# Mutating a minibinder against ubiquinone biosynthesis O-methyltransferase

The target was ubiquinone biosynthesis O-methyltransferase.

Target sequence: MSDATTDTPSNTSGGQTIRPEEAAHFGRLARDWWDPKGSSAMLHKLNPVRLEFLRDAIDVHWAGDIRNARPLAGKSALDVGCGAGLLCEPLARMGAQVTGVDAAPENVAAASVHAEGVGLDIRYMAGEIGSLDIGTFDLVTAMEVVEHVADKAAFVRELAARLADDGLMVLSTPNRTPQSRLLMIGAAEGLGMIPKGTHHWDDFIMPGELGDLLSEAGLSMGEPRGIGFSPMKGLHLGDDMSLNYIVTARKA

Starting binder: MSEIEKRLKGMDEDELHDAFMKGLYRLRENGNDEEAFEIIRIVMKKYFDDEYVEEVLQSEKFQEFIMN

A model of the two together, with the target as the first chain:
Amino acid sequence: MSDATTDTPSNTSGGQTIRPEEAAHFGRLARDWWDPKGSSAMLHKLNPVRLEFLRDAIDVHWAGDIRNARPLAGKSALDVGCGAGLLCEPLARMGAQVTGVDAAPENVAAASVHAEGVGLDIRYMAGEIGSLDIGTFDLVTAMEVVEHVADKAAFVRELAARLADDGLMVLSTPNRTPQSRLLMIGAAEGLGMIPKGTHHWDDFIMPGELGDLLSEAGLSMGEPRGIGFSPMKGLHLGDDMSLNYIVTARKA
Amino acid sequence: MSEIEKRLKGMDEDELHDAFMKGLYRLRENGNDEEAFEIIRIVMKKYFDDEYVEEVLQSEKFQEFIMN
Repeated sequence: MSDATTDTPSNTSGGQTIRPEEAAHFGRLARDWWDPKGSSAMLHKLNPVRLEFLRDAIDVHWAGDIRNARPLAGKSALDVGCGAGLLCEPLARMGAQVTGVDAAPENVAAASVHAEGVGLDIRYMAGEIGSLDIGTFDLVTAMEVVEHVADKAAFVRELAARLADDGLMVLSTPNRTPQSRLLMIGAAEGLGMIPKGTHHWDDFIMPGELGDLLSEAGLSMGEPRGIGFSPMKGLHLGDDMSLNYIVTARKA
Repeated sequence: MSEIEKRLKGMDEDELHDAFMKGLYRLRENGNDEEAFEIIRIVMKKYFDDEYVEEVLQSEKFQEFIMN
């Protein structure tokens, strides 16, 4: 049924016309991504906590009112590693002009289908940020991306190049600890929360290492927070970074 | 110190991780494998506090894993 021979995509996702069978395929991928019980269930559980950190960071950075429903009105935002847009859409609802970038064209197509279906105007682009002419942004987010990148220093420099002088960057990533090795690789894969082989623990980044990468790119790192779990609180922000951390950065 | 604790004593992080992974696979094969369960418990207690470890091991998610 599918015609896989008709599309040899370029680095910039040159194919803008989607065949009906490809549109149906990307619609199914979008529904799975956006299903809280689908293959991305963990991201759906993490998203409210990431947005809690992000909203506080936005209000602190731009001296905003926490009751403002559109704290990013008039601002531009770039989400790198955007997947199917789970963070891009909340950012757009906060008032930002949002650009989402992901290396996988399938993810970008699924994100576009979903955003159109809910009436959000978000610019999605497939490719690596170093090869895209996208300008600079007031907010740059890169959640759970840097650990997958081969040249982390080059990647961080490319993020910094997209950050406006008065901009805010927010990053999250697994921490390289014995705890994360046991739980994020062994138990998470074993419990079916993520596909087997999703992570290589050696690629995880300690906060000091990320701070060095950011500093070499002309950025200063804020105080990191971790995301933990307890039965009383569920997933929550805290000081325990034994598994992961989320942190701000800005021009030094 | 239990016999399992004695076997795990002195293992480095790579060896403990390997023991942990083997314990998980053994439990998935046989959810009543008490030795595998205890290996998992002891390795986790090296890196996490006791209350958290018991909470994880009693969780529905972990129990679903071993029930497969």

All structures and outcomes here were predicted by computation, not measured.

## Trial 1

Binder histidine 17 was mutated to aspartate and valine 43 to phenylalanine. The starting design, the first reference, had no reliable pose from which to read contacts. Modelling suggested that the pair hindered recognition of the target, and it was discarded. The variant also lacked a dependable pose, leaving the loss unexplained.

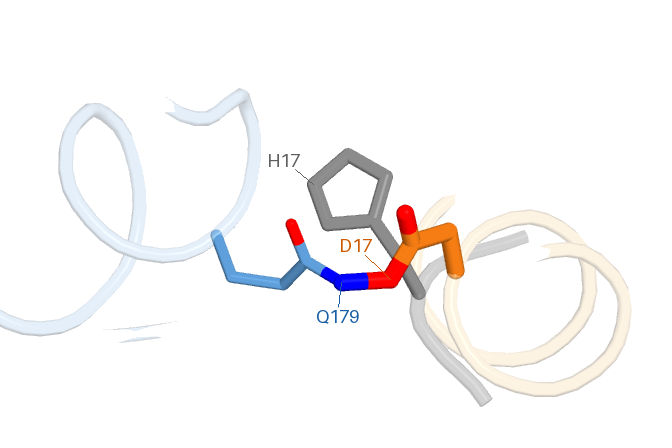
Histidine 17 (gray) to aspartate (orange) with target Gln179 (blue), the old binder overlaid on the new pose. Here and below, any dashes link polar atoms that lie close in one sampled model; the description keeps to bonds found in a majority of the models.

## Trial 2

Valine 56, in helix 4 of the still unplaced binder, became phenylalanine. Predicted binding improved, making this variant the reference. Phe56 settled against target Leu183, Ala187 and Leu191, suggesting that the ring reached a hydrophobic patch that valine was too short to cover.

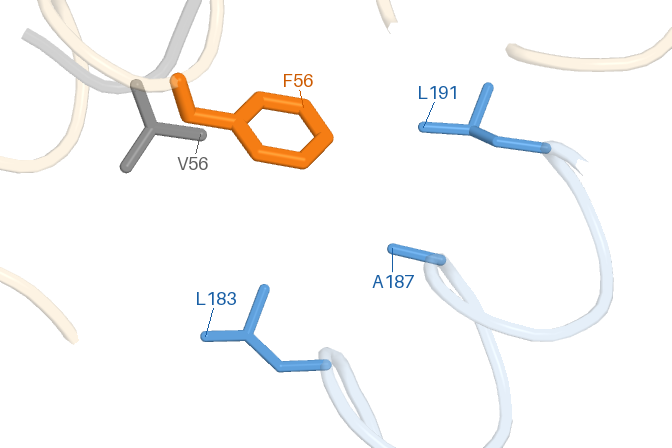
Valine 56 to phenylalanine, with target Leu183, Ala187 and Leu191.

## Trial 3

Glutamate 55, which touched target Pro231, became glutamine, and phenylalanine 56, on the hydrophobic patch, became leucine. The pair was predicted to reduce affinity and was dropped. The pose became uncertain. Leucine may have covered too little of the patch, although neither mutation was tested alone.

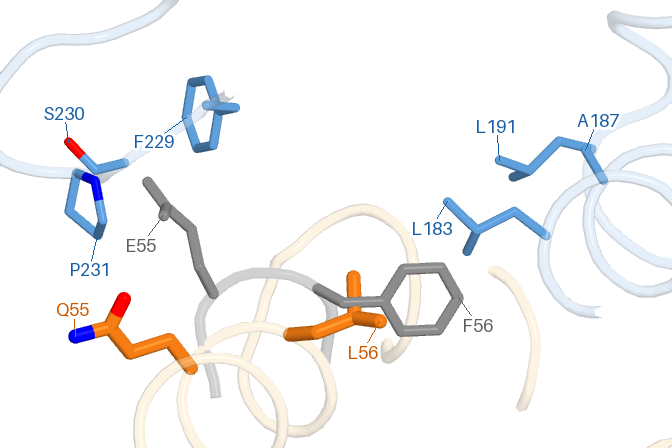
Phenylalanine 56 to leucine and glutamate 55 to glutamine, with target Leu183, Ala187, Leu191 and Pro231.

## Trial 4

Phenylalanine 48, a loop residue against target Gln179 and Leu183, became leucine. Lysine 61, which touched target Leu191 and Met193 and hydrogen-bonded to the Leu191 backbone, became valine. Modelled engagement of the target waned, and the reference stood. No clear binding mode emerged, and either shortened side chain could have removed support.

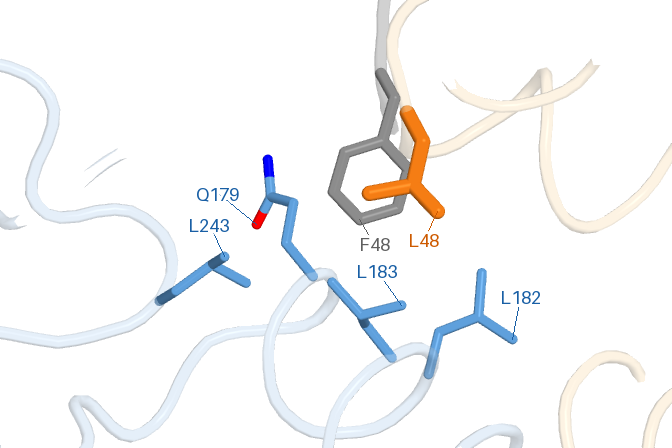
Phenylalanine 48 to leucine, with target Gln179, Leu182 and Leu183.

## Trial 5

Histidine 17, against target Arg181, became tryptophan, while phenylalanine 56, on the hydrophobic patch, became asparagine. This was a predicted loss for binding, and neither was kept. The binder could not be placed reliably. A polar amide plausibly suited the patch poorly, though the bulky tryptophan may have contributed.

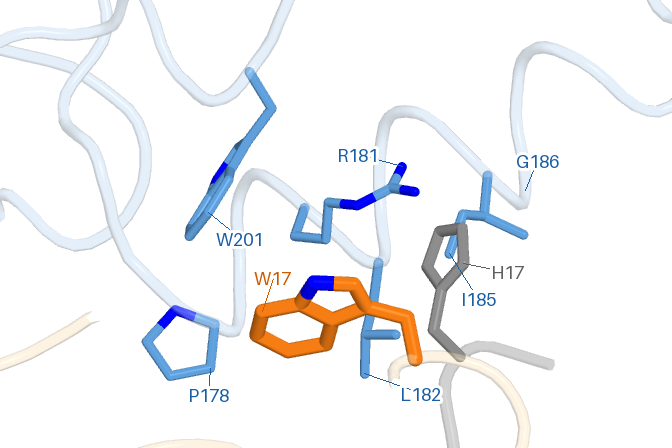
Histidine 17 to tryptophan, with target Arg181, Leu182, Ile185 and Gly186.

## Trial 6

Phenylalanine 48, against target Gln179 and Leu183, became methionine, and glutamate 55, against target Pro231, became arginine. The expected effect on affinity was strongly detrimental, and both were rejected. Without a trustworthy pose, contacts could not distinguish the lost ring from the reversed charge as the cause.

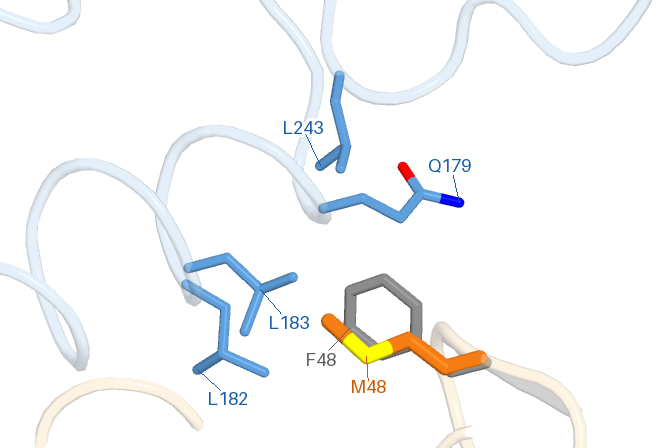
Phenylalanine 48 to methionine, overlaid on the earlier pose, with target Gln179, Leu182 and Leu183.

## Trial 7

Leucine 24 in helix 2, which grazed target Gly186, Ala187 and Leu191, became methionine. Modelling suggested little effect on recognition, so leucine stayed. Met24 rested on target Gly190 and Leu191, but binder Phe62 lost its contact with Leu191, perhaps cancelling any benefit.

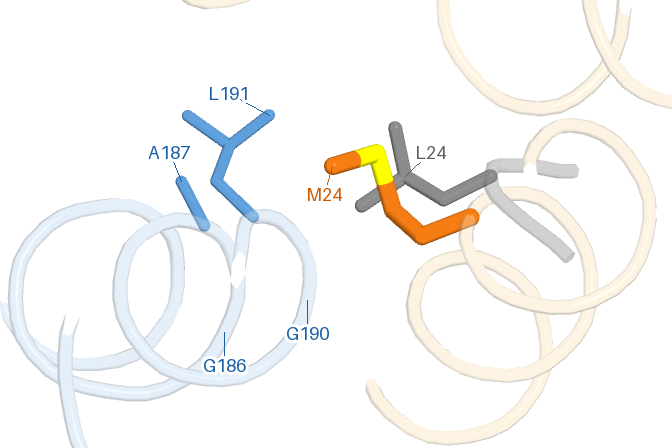
Leucine 24 to methionine, with target Gly186, Ala187, Gly190 and Leu191.

## Trial 8

Serine 59, a loop residue with no consistent target contact, became methionine. Relative to the reference, predicted binding improved, and the mutation was adopted. Met59 reached target Phe229 and Pro231, while binder Tyr47 gained contact with target Leu182. The longer, nonpolar side chain probably extended the buried surface.

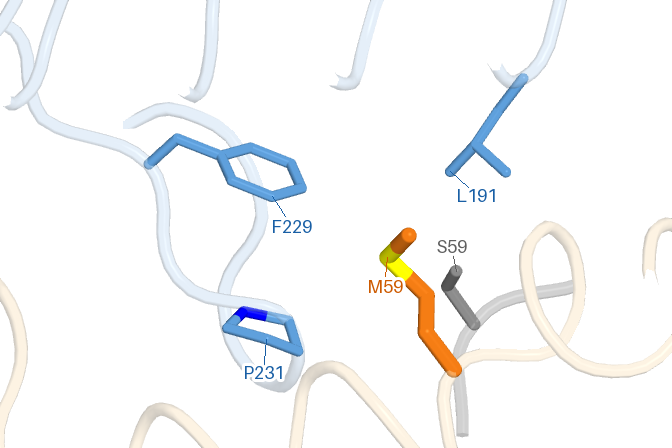
Serine 59 to methionine, with target Leu191, Phe229 and Pro231.

## Trial 9

Tyrosine 47, against target Pro178, Gln179 and Leu182, became serine, and lysine 61, against target Leu191 and Met193, became asparagine. The pair was computed to be affinity-reducing and was discarded. Ser47 retained only Gln179, with a backbone hydrogen bond, and Asn61 merely brushed Met193. Other contacts shifted too, but lost packing by these smaller polar residues was a likely cause.

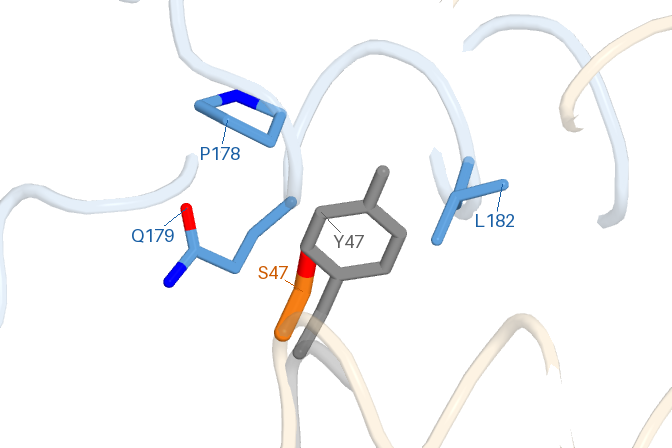
Tyrosine 47 to serine, with target Pro178, Gln179 and Leu182.

## Trial 10

Tyrosine 47, on the same target residues, became tryptophan, and phenylalanine 48, against target Gln179 and Leu183, became histidine. Predicted engagement weakened, leaving the reference unchanged. Trp47 kept all of tyrosine's partners, whereas His48 touched only Leu183. The more polar ring at 48 may have been responsible, though a poor tryptophan fit was not excluded.

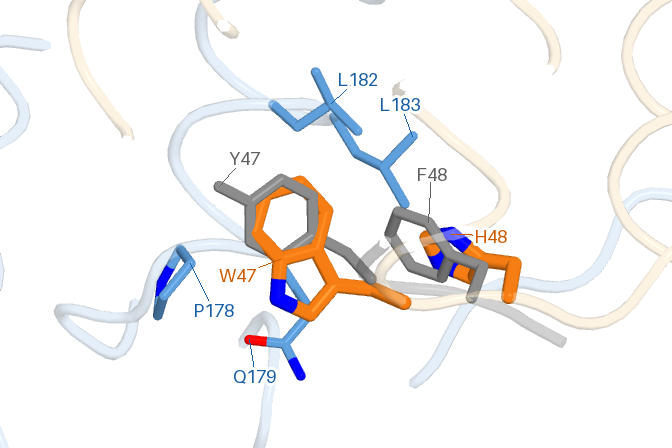
Tyrosine 47 to tryptophan and phenylalanine 48 to histidine, with target Pro178, Gln179, Leu182 and Leu183.

## Trial 11

Glutamate 13, against target Pro178, became valine, and aspartate 14, salt-bridged to target Arg181, became leucine. The result was a large loss for predicted binding, and both were dropped. No definite pose remained, perhaps because the charge pair had helped orient helix 2 of the binder.

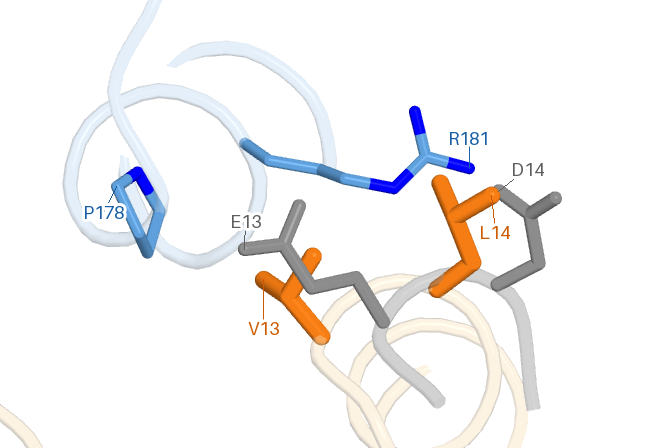
Aspartate 14 to leucine and glutamate 13 to valine, with target Pro178 and Arg181.

## Trial 12

Aspartate 14, the partner of target Arg181, again became leucine, while leucine 24, lightly touching target Gly186, Ala187, Gly190 and Leu191, became arginine. The computed effect on affinity was severely detrimental, and the reference stood. The pose was again unresolved. The shared mutation cast suspicion on the missing salt bridge, but placing arginine against a nonpolar surface could also have been costly.

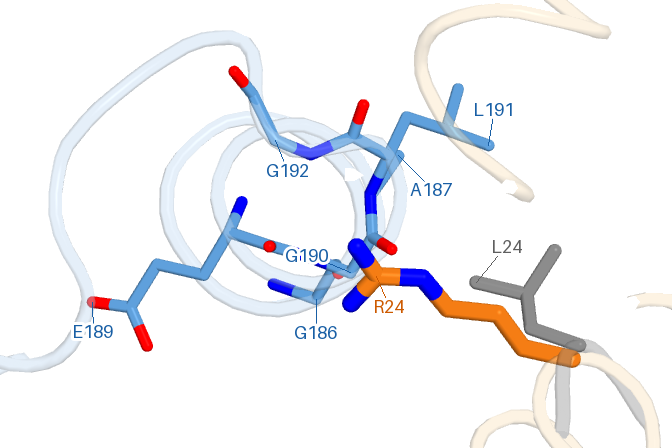
Leucine 24 to arginine, overlaid on the earlier pose, with target Gly186, Ala187, Gly190 and Leu191.

## Trial 13

Asparagine 32, in a loop without lasting target contact, became glycine, and lysine 61, against target Leu191 and Met193, became isoleucine. Modelling suggested enhanced recognition, and both entered the reference. Gly32 formed no steady contact and Ile61 touched only Met193, so the contacts did not explain the gain. Isoleucine may have suited its nonpolar neighbour, or glycine may have relaxed the loop.

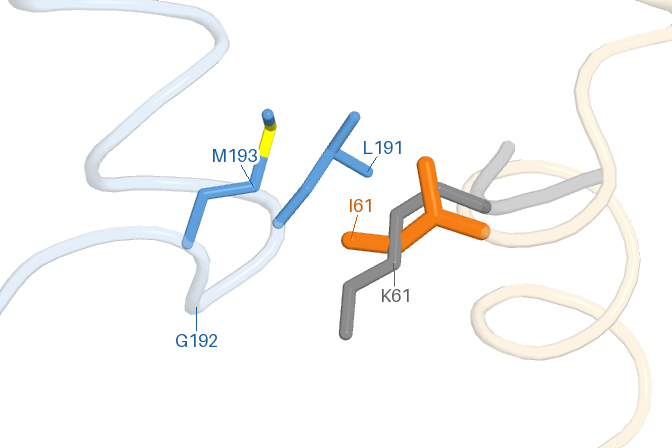
Lysine 61 to isoleucine, with target Leu191, Gly192 and Met193.

## Trial 14

Valine 43, against target Leu182, became isoleucine, and phenylalanine 62, against target Leu191, became leucine. Predicted binding deteriorated, and neither was retained. Ile43 still met Leu182, but Leu62 scarcely reached Leu191, and binder Phe56 lost that contact. Poorer coverage of Leu191 was a plausible cause.

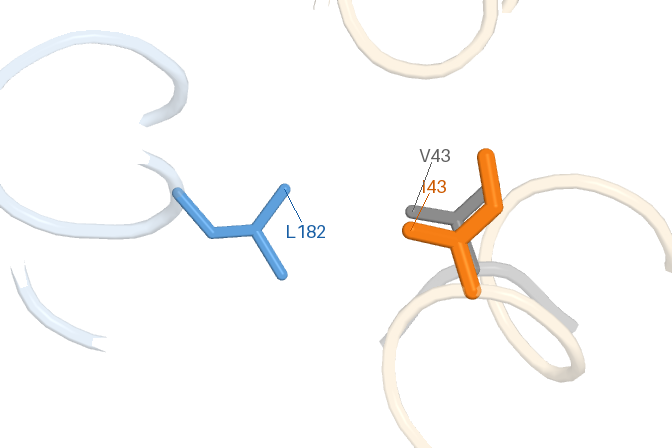
Valine 43 to isoleucine, with target Leu182.

## Trial 15

Histidine 17, against target Arg181, became phenylalanine. So did tyrosine 52, which touched target Leu183, Phe229, Ser230 and Pro231 and hydrogen-bonded to the Phe229 backbone. The pair was predicted to enhance affinity and was carried forward. Phe17 added target Leu182 and Gly186, while Phe52 kept its packing without the hydrogen bond. Broader packing at 17 may have helped, though the mutations were not separated.

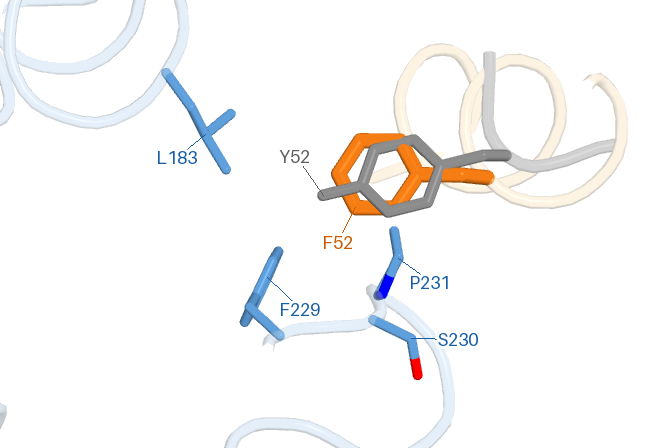
Tyrosine 52 to phenylalanine, with target Leu183, Phe229, Ser230 and Pro231.

## Trial 16

Phenylalanine 56, now against target Leu183 and Ala187, was returned to valine. Modelled engagement fell sharply, so phenylalanine stayed. Val56 lost both partners and touched only target Pro231. This single mutation supported the inference that the ring anchored the binder on the target helix.

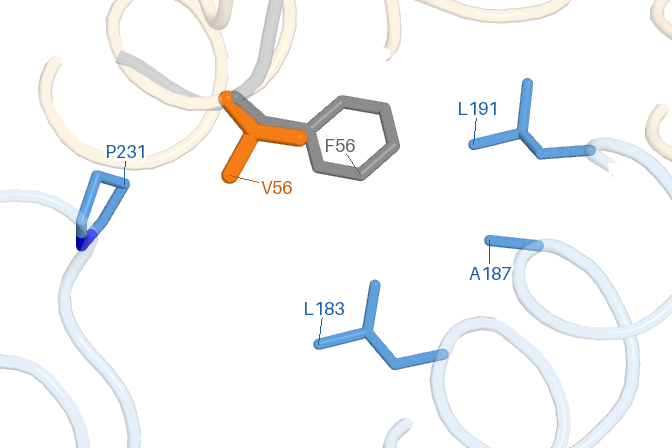
Phenylalanine 56 to valine, with target Leu183, Ala187, Leu191 and Pro231.

## Trial 17

Leucine 24, now against target Gly190, became phenylalanine, and phenylalanine 37, with no stable target contact, became valine. This was a predicted gain for binding, and both were kept. Phe24 covered target Ala187, Gly190 and Leu191, while Val37 stayed outside the interface. Binder Arg28 gained a hydrogen bond to the Gly190 backbone. On target Leu182, binder Phe48 replaced Phe17, and on Leu191, binder Ile61 replaced Phe62. A flat ring may have fitted the shallow alanine and glycine surface better than leucine or methionine, although Val37 could have contributed.

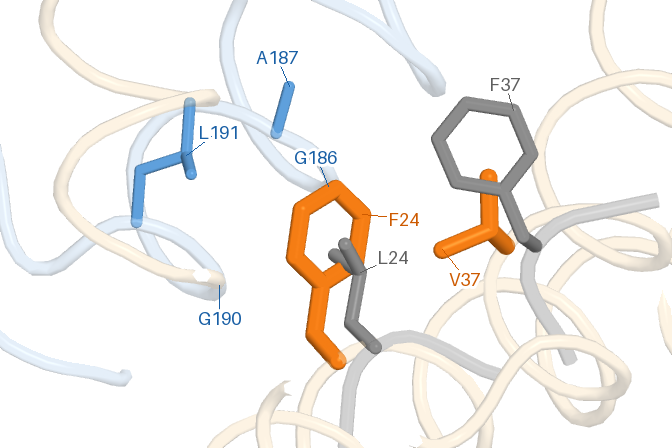
Leucine 24 to phenylalanine and phenylalanine 37 to valine, with target Ala187, Gly190 and Leu191.

## Trial 18

Arginine 28, hydrogen-bonded to the backbone of target Gly190, became histidine. No appreciable effect on affinity was predicted, and arginine remained. His28 made no persistent target contact, suggesting that the hydrogen bond had added little.

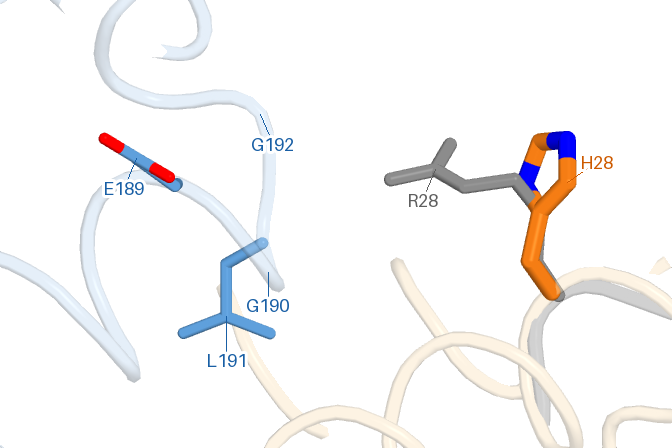
Arginine 28 to histidine, with target Glu189, Gly190 and Leu191.

## What the predictions favored

The best design came from trial 17, with predicted binding far better than at the start and a confidently modelled interface. It carried Phe17, Phe24, Gly32, Val37, Phe52, Phe56, Met59 and Ile61.

Final binder: MSEIEKRLKGMDEDELFDAFMKGFYRLRENGGDEEAVEIIRIVMKKYFDDEFVEEFLQMEIFQEFIMN

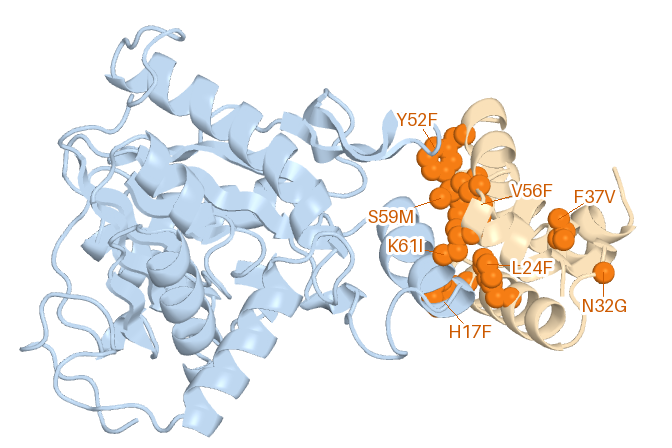
The final complex, with the target pale blue, the binder pale orange and side chains that differ from the start as orange spheres.

The predictions favored broad nonpolar coverage of the target's helical surface from Pro178 to Leu191, extending to Phe229 and Pro231. The clearest evidence, from single mutations, supported phenylalanine at binder position 56 and methionine at 59. Paired mutations less directly supported phenylalanine at 17, 24 and 52 and isoleucine at 61, along with keeping Tyr47, Phe48 and the Asp14 salt bridge to target Arg181.

Variants with smaller or more polar residues at binder positions 47, 48 or 56, or without the acid at 14, fared worse, making these the changes to avoid. The hydrogen bonds from binder positions 28, 52 and 61 to the target backbone appeared dispensable, so the predictions favored close packing over preserving them.